A proline juts from an arginine-rich loop of the PH domain of human MRCK gamma, a serine/threonine-protein kinase, near a strand bearing exposed leucines. An 80-residue minibinder was modeled against this surface. All structures here were predicted, and every judgment of binding was computed from them rather than measured.

Target: GTAYEGFLSVPRPSGVRRGWQRVFAALSDSRLLLFDAPDLRLSPPSGALLQVLDLRDPQFSATPVLASDVIHAQSRDLPRIFRVTTSQLAVPPTTCTVLLLAESEGERERWLQVLGELQR

Starting binder: NAANAGGPGYSVEESERNYLNQISGLISNSRGRPDLSREAKRILRDFRRKMREAKTDEEYDEIFEEFQQRMSPFLRALFL

Modelled complex:
Amino acid sequence: GTAYEGFLSVPRPSGVRRGWQRVFAALSDSRLLLFDAPDLRLSPPSGALLQVLDLRDPQFSATPVLASDVIHAQSRDLPRIFRVTTSQLAVPPTTCTVLLLAESEGERERWLQVLGELQR
Amino acid sequence: NAANAGGPGYSVEESERNYLNQISGLISNSRGRPDLSREAKRILRDFRRKMREAKTDEEYDEIFEEFQQRMSPFLRALFL
């Protein structure tokens, strides 16, 4: 089943809009599934599946970010941002990195704890 | 709007390229399910054509949003 879930935001892939897209994230079977979440309420994930991060790579990382890691983020948002890196979803295989904005610093810490338990 | 030239892992061009590379890789890896891969390839071709024709930021955003919605059944079939 699902090990953890909650709302996050990701950078929009185009980069030409306001920068963050709200998603519902579910960690299941060592995959992080990101569903579109246009309804900002706590609805179950019924939106489009936008992206999947495969965390079966035992060398994946999940870390907080420094101000130098993120361009155009407000400084008060930095404690809510973390980064997930894996090498298994790119063609050719390369490092794939996603920035994730949590709804609070506490929620970021919970995500980092859960993801840390998957490492090694 | 400018590229994140010094930031690790994220610039505008890098974000778009990473996303599309992931989708292309999944399509290539789905050749054992040709009904899925053919439809996903069609969706990607249509997206690329629309992106070449787009002229405004609003058009780019609409095309990406449509692409994400159309690609969702393919991703669901692979992972759910």

The binder's third helix ran from that proline, target P13, to target L49 and L50, with its first helix and N-terminal loop alongside. Each candidate was made from the parent sequence, the best design so far, which changed only when a candidate beat it.

## Candidate 1

In G9T+V12M+F79W, the glycine had no steady partner, the valine lay against target G15, and the phenylalanine against target R31 and V52. Following these mutations, the target was predicted to be bound about as well as by the parent sequence. The binder shifted, its M12 reaching target P11, G19, W20 and H72 and its T9 meeting target I71, but the added contact brought no net gain.

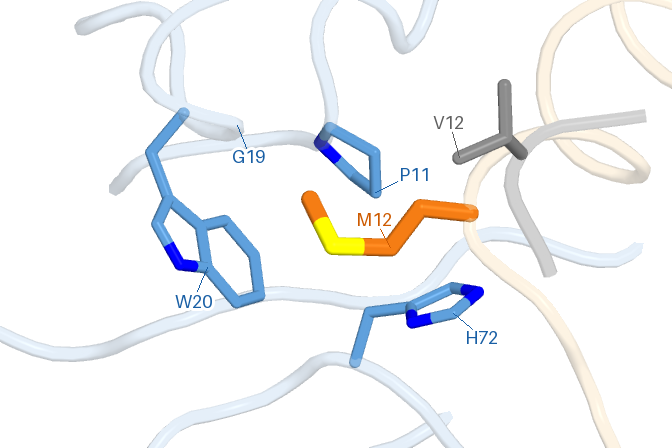
V12M near target P11, G19, W20 and H72, with the old side chain gray, the new one orange and target residues blue. These views use one predicted model apiece and draw its polar contacts as dashes; some don't hold up in repeat predictions, and the text doesn't count them.

## Candidate 2

Y10R+E16P+L80Y replaced residues resting on target L99, grazing P13 and S14, and resting on F35, respectively. With them, the modeled binder gripped about the same. Binder Y80 spread over target L33, F35 and P45 while R10 left target L99, so gains and losses may have cancelled.

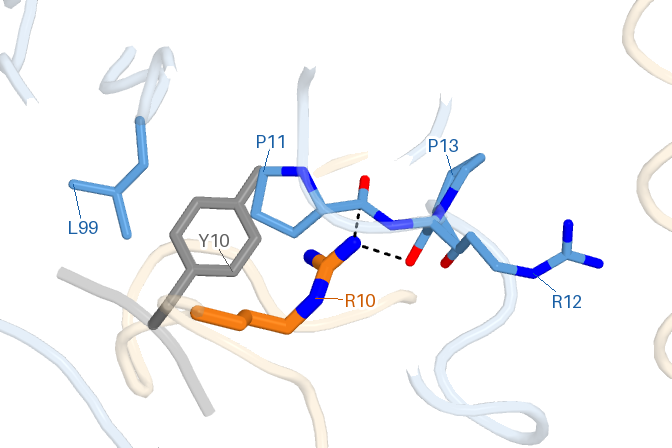
Y10R with target P11, R12, P13 and L99.

## Candidate 3

P8F+S15L+L75R changed two residues in light contact and a leucine seated on target L49 and L50. The predicted verdict was that binding worsened. Binder F8 found target P11, W20 and H72, and R75 hydrogen-bonded to the backbone of both target leucines. A charge on that greasy patch may have cost more than the bonds repaid.

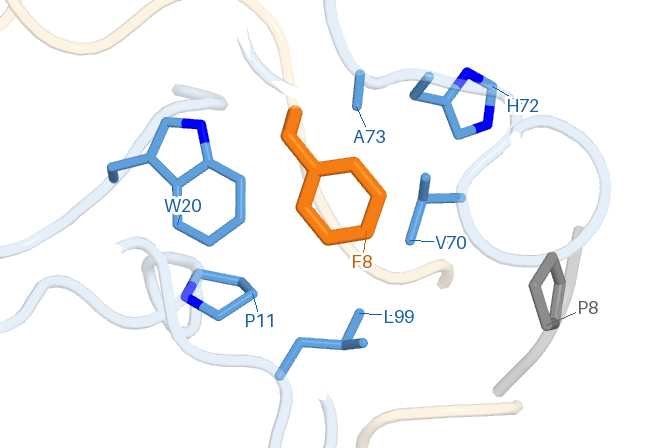
P8F with target P11, W20, H72 and A73.

## Candidate 4

Y10D+G25I+R76W altered the tyrosine on target L99, an unengaged glycine, and an arginine that touched target L49 and bonded to the G47 backbone. Modeling suggested that binding loosened greatly. No reliable placement emerged, so contacts could not explain the loss.

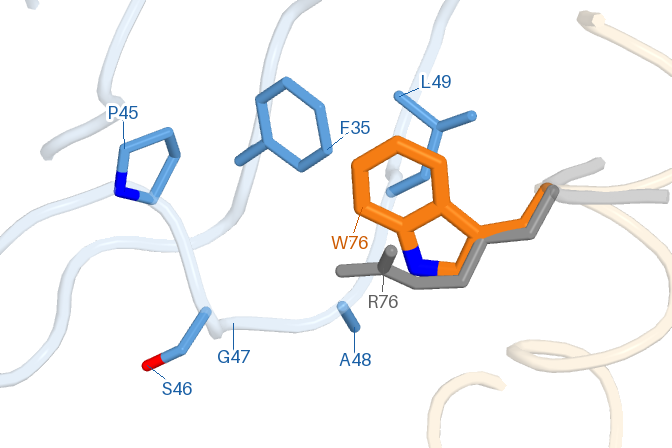
R76W on the earlier pose, near target F35, G47 and L49.

## Candidate 5

Before P8R+S72I+L75V, the proline brushed target D69, the serine touched target A48 and bonded to the L49 backbone, and the leucine covered target L49 and L50. In this binder, the mutations sharply reduced predicted binding. The pose was uncertain, though valine may have been too short to stand in for leucine.

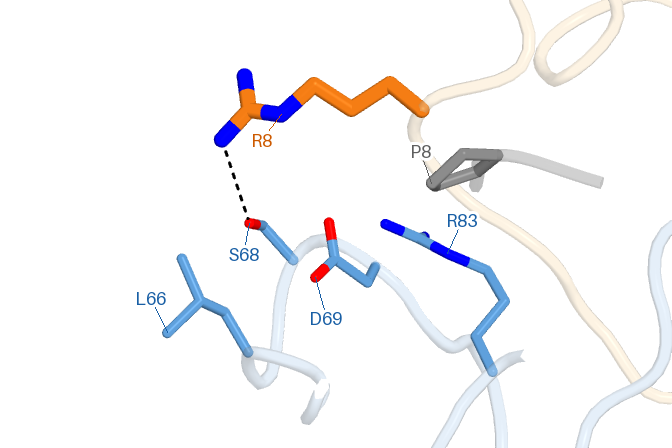
P8R with target L66, S68, D69 and R83.

## Candidate 6

N4D+R31E+L75K changed an asparagine skimming target I71 and H72, an arginine without steady contact, and the leucine on target L49 and L50. Following this, the target was expected to be bound less well. Binder K75 bonded to the backbone of target L50 but no longer packed against that residue, again suggesting a preference for a nonpolar side chain.

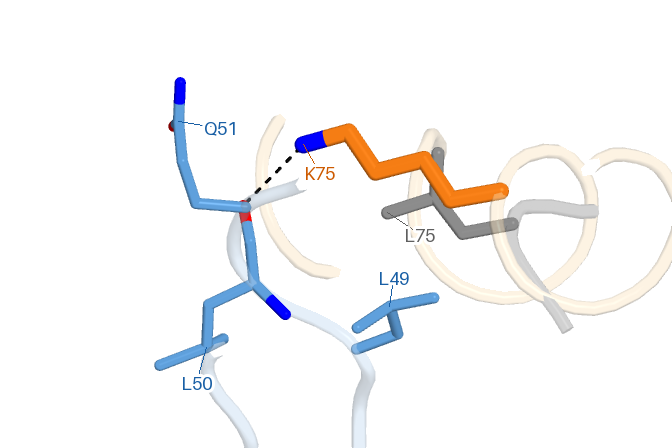
L75K with target L49, L50 and Q51.

## Candidate 7

E16R+Y60F+F64W all faced the target's proline loop: the first two residues touched it lightly, while the phenylalanine pressed on target P13 and S14. With these mutations, the computed grip was far worse. The model settled on no dependable pose; an indole may be too bulky at binder position 64.

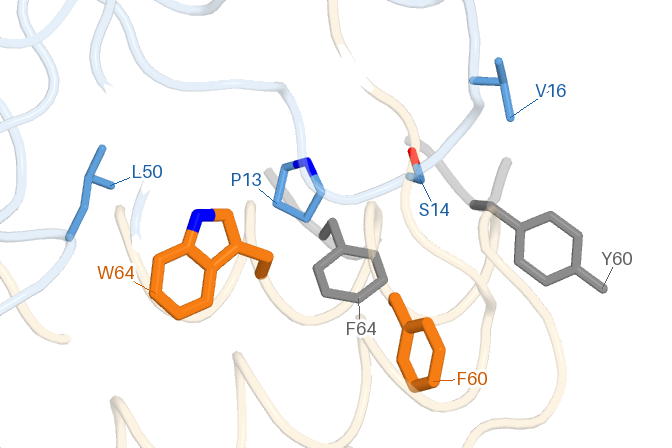
F64W and Y60F with target P13, S14, V16 and L50.

## Candidate 8

N1V+F64K+F79M changed the free N-terminal residue and two phenylalanines, one on target P13 and S14, the other on target R31 and V52. The computed verdict was much weaker binding. The binder could not be placed with confidence, plausibly because both rings were gone.

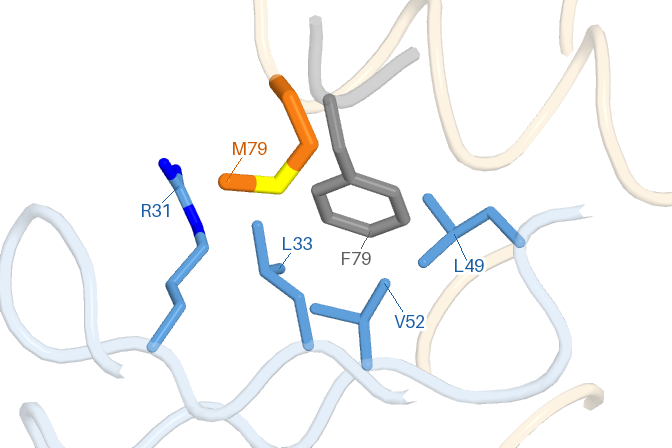
F79M with target R31, L33, L49 and V52.

## Candidate 9

A3L+F64R+S72M replaced an unengaged alanine, the ring on target P13 and S14, and the serine at target A48 and L49. The modeled complex suggested far looser binding. Its geometry was unreliable, but arginine, like lysine, seemed a poor substitute for a ring lying against proline.

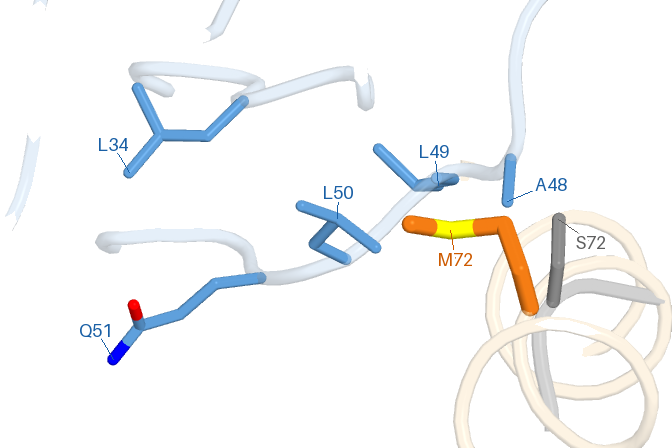
S72M on the earlier pose, near target A48, L49 and L50.

## Candidate 10

In N21L+Q68M+S72I, the asparagine had no steady partner, the glutamine lay on target L50, and the serine touched target A48 and bonded to the L49 backbone. Here the mutations greatly boosted predicted binding, and all three passed into the parent sequence.

In a shifted pose, binder M68 met target P13, I72 covered target A48 and L50, and L21 only grazed target T94 and T95. Burying nonpolar surface probably outweighed the hydrogen bonds lost at binder positions 61, 72 and 76. No single mutation could take the credit, and S72I had also been part of the much poorer candidate 5.

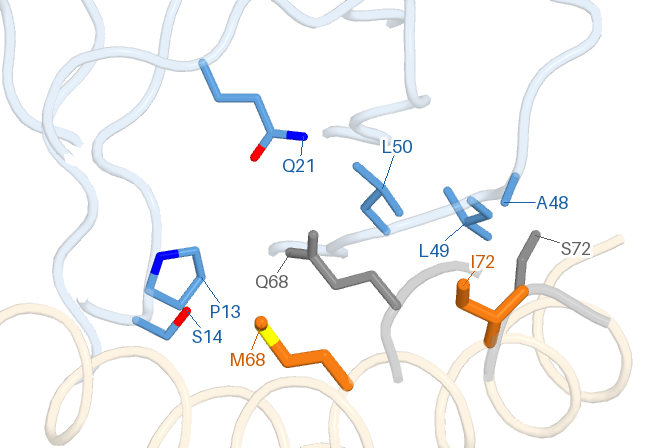
S72I and Q68M with target P13, S14, A48, L49 and L50.

## Candidate 11

P8F+N18Q+I72S changed a proline now on target P11, G19 and W20, an asparagine on target T97, and the isoleucine on target A48 and L50. Following these mutations, the target was predicted to be bound far worse than by the new parent sequence. Binder F8 touched target G19 and W20, Q18 bonded to the backbone of target T97, and S72 recovered its old hydrogen bond but gave up target L50. Losing that packing may have mattered, as may the loss of binder Q22's bonds to target V52 and Q88.

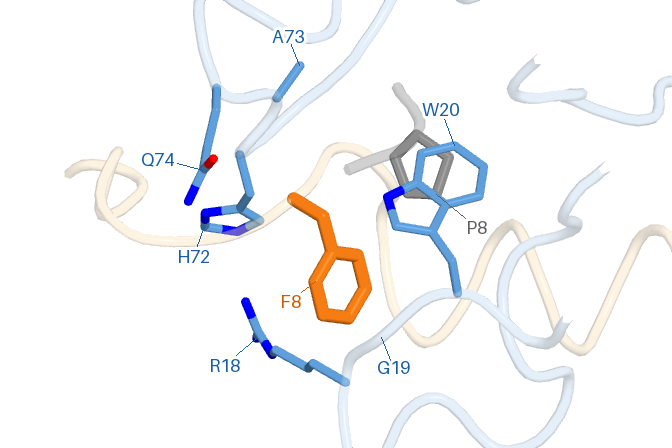
P8F with target R18, G19, W20 and H72.

## Candidate 12

S15M+Q22Y+S28R replaced a serine on target P13, a glutamine hydrogen-bonded to target Q51, V52 and Q88, and a serine bonded to the backbone of target V91. With them, the binder was modeled to grip far more weakly. No pose was trustworthy, but tyrosine probably could not reproduce the fit of the glutamine amide.

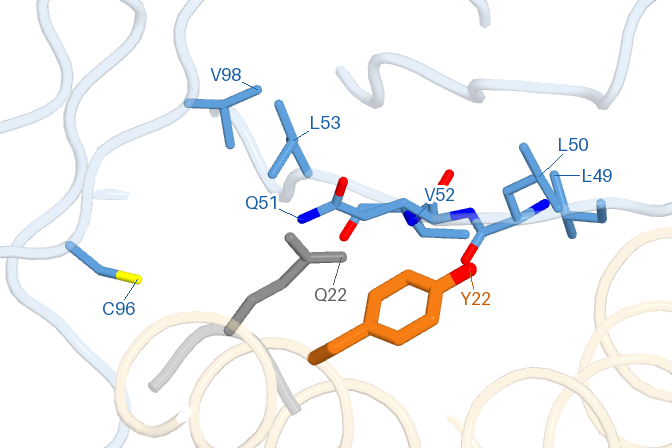
Q22Y with target Q51, V52, L53 and C96.

## Candidate 13

Before V12L+Y19Q+L21F, the valine sat on target G15, the tyrosine on target P13 and Q51, and the leucine just reached target T94 and T95. The predicted verdict was a large loss of binding. Without a settled pose the cause stayed open, though removing another ring from target P13 was a possibility.

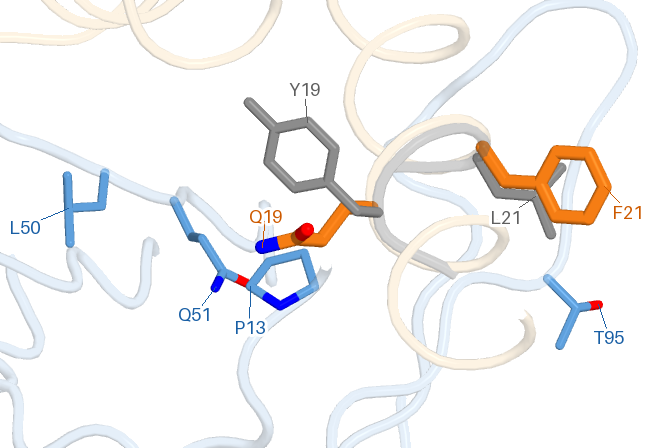
Y19Q and L21F on the earlier pose, with target P13, L50, Q51 and T95.

## Candidate 14

A3E+P8F+V12P changed an alanine brushing target R18, the proline on target P11, G19 and W20, and the valine on target G15. The modeled complex suggested tighter binding, and this became the parent sequence.

Binder F8 nestled among target P11, R18, G19, W20, H72 and A73, P12 lay on target G15 and V16, and E3 remained peripheral. The backbones of binder G7, F8 and G9 hydrogen-bonded to target H72, G15 and I71, respectively. Since P8F had appeared in two losing candidates, its value probably depended on context; proline at binder position 12 may have stiffened the start of the helix and helped seat the loop.

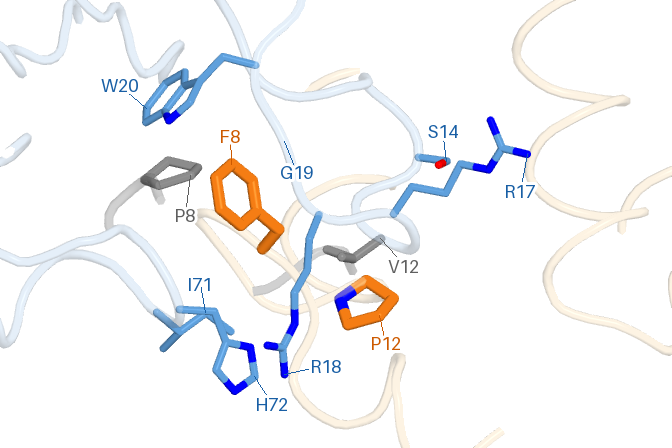
P8F and V12P with target R18, G19, W20, I71 and H72.

## Candidate 15

G9L+D61E+F79W altered the glycine bonded to target I71, an aspartate bonded to target S14 and salt-bridged to R17, and the ring on target R31, L49 and V52. In this binder, they greatly reduced expected binding. Binder L9 touched target L99 but lost its backbone bond, and F8 came away from target P11 and W20. Binder E61 kept the salt bridge without the bond to target S14, while W79 made only glancing contact. G9T and F79W had been tolerated in candidate 1, so the newly seated loop may have been less forgiving.

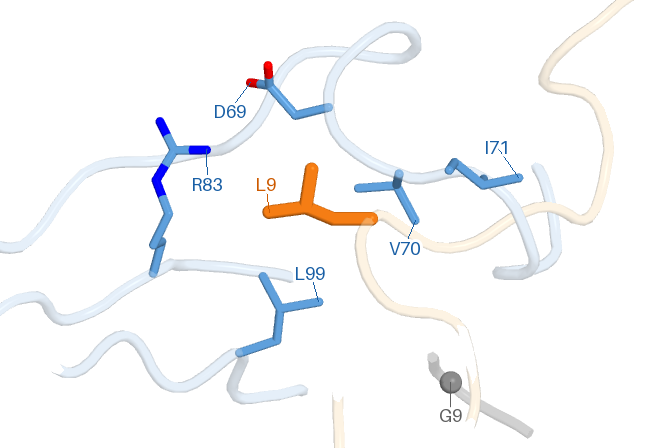
G9L with target D69, V70, I71, R83 and L99.

## Candidate 16

F8T+L26P+F64Q replaced the ring beside target W20 and H72, a leucine on target V52, and the ring on target P13 and S14. Following this, the target was predicted to be held far more weakly. The binder took a different pose, with its Q64 at target A37 and P38 and its T8 scarcely reaching target P44. Losing both rings and putting proline within a helix could each have contributed.

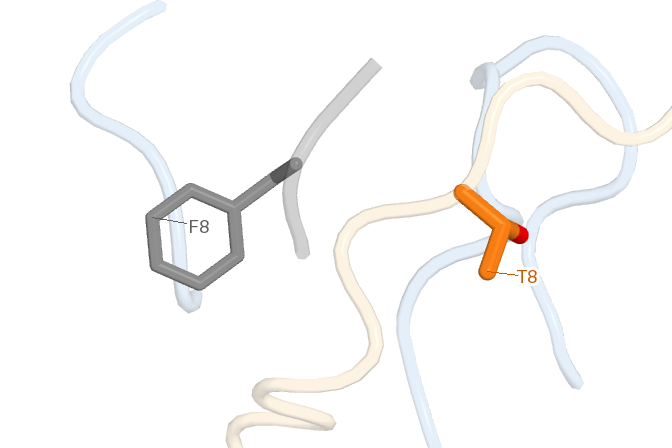
F8T with the old binder laid onto the new pose and no target residue close enough to draw.

## What the target wants

The best design was candidate 14, carrying A3E+P8F+V12P+N21L+Q68M+S72I. It had a confidently modeled interface and was predicted to bind far better than the start.

Final binder: NAENAGGFGYSPEESERNYLLQISGLISNSRGRPDLSREAKRILRDFRRKMREAKTDEEYDEIFEEFMQRMIPFLRALFL

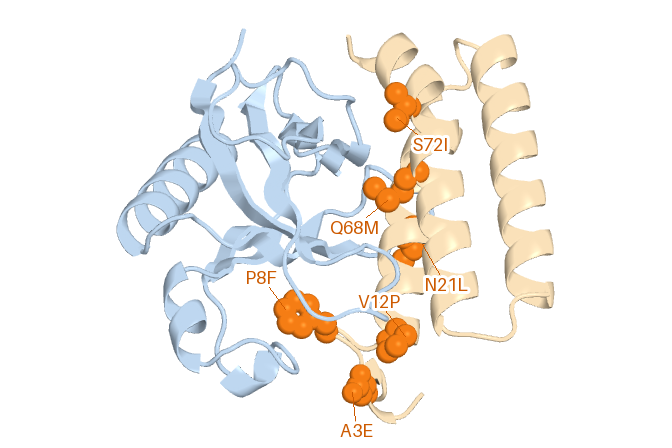
The final complex, with the target pale blue, the binder pale orange and the side chains that differ from the start as orange spheres.

The predictions favored a nonpolar face on the binder's third helix: F64 and M68 on target P13, I72 and L75 over target A48 to L50, and F79 and L80 around target L49. They also favored a ring at binder position 8 beside target W20 and H72, together with flanking glycines and a proline at 12. The best model kept its polar groups where they had specific partners, notably binder Q22 at target Q51 and V52, and binder D61 at target S14 and R17.

Because mutations always came in groups, the cautions are inferences. The predictions disfavored designs with a charged or shorter side chain at binder position 75, a polar or bulkier one at 64, tyrosine at 22, or leucine at 9 once the loop was seated. Along the target's leucine strand, they favored nonpolar packing over trading it for a hydrogen bond.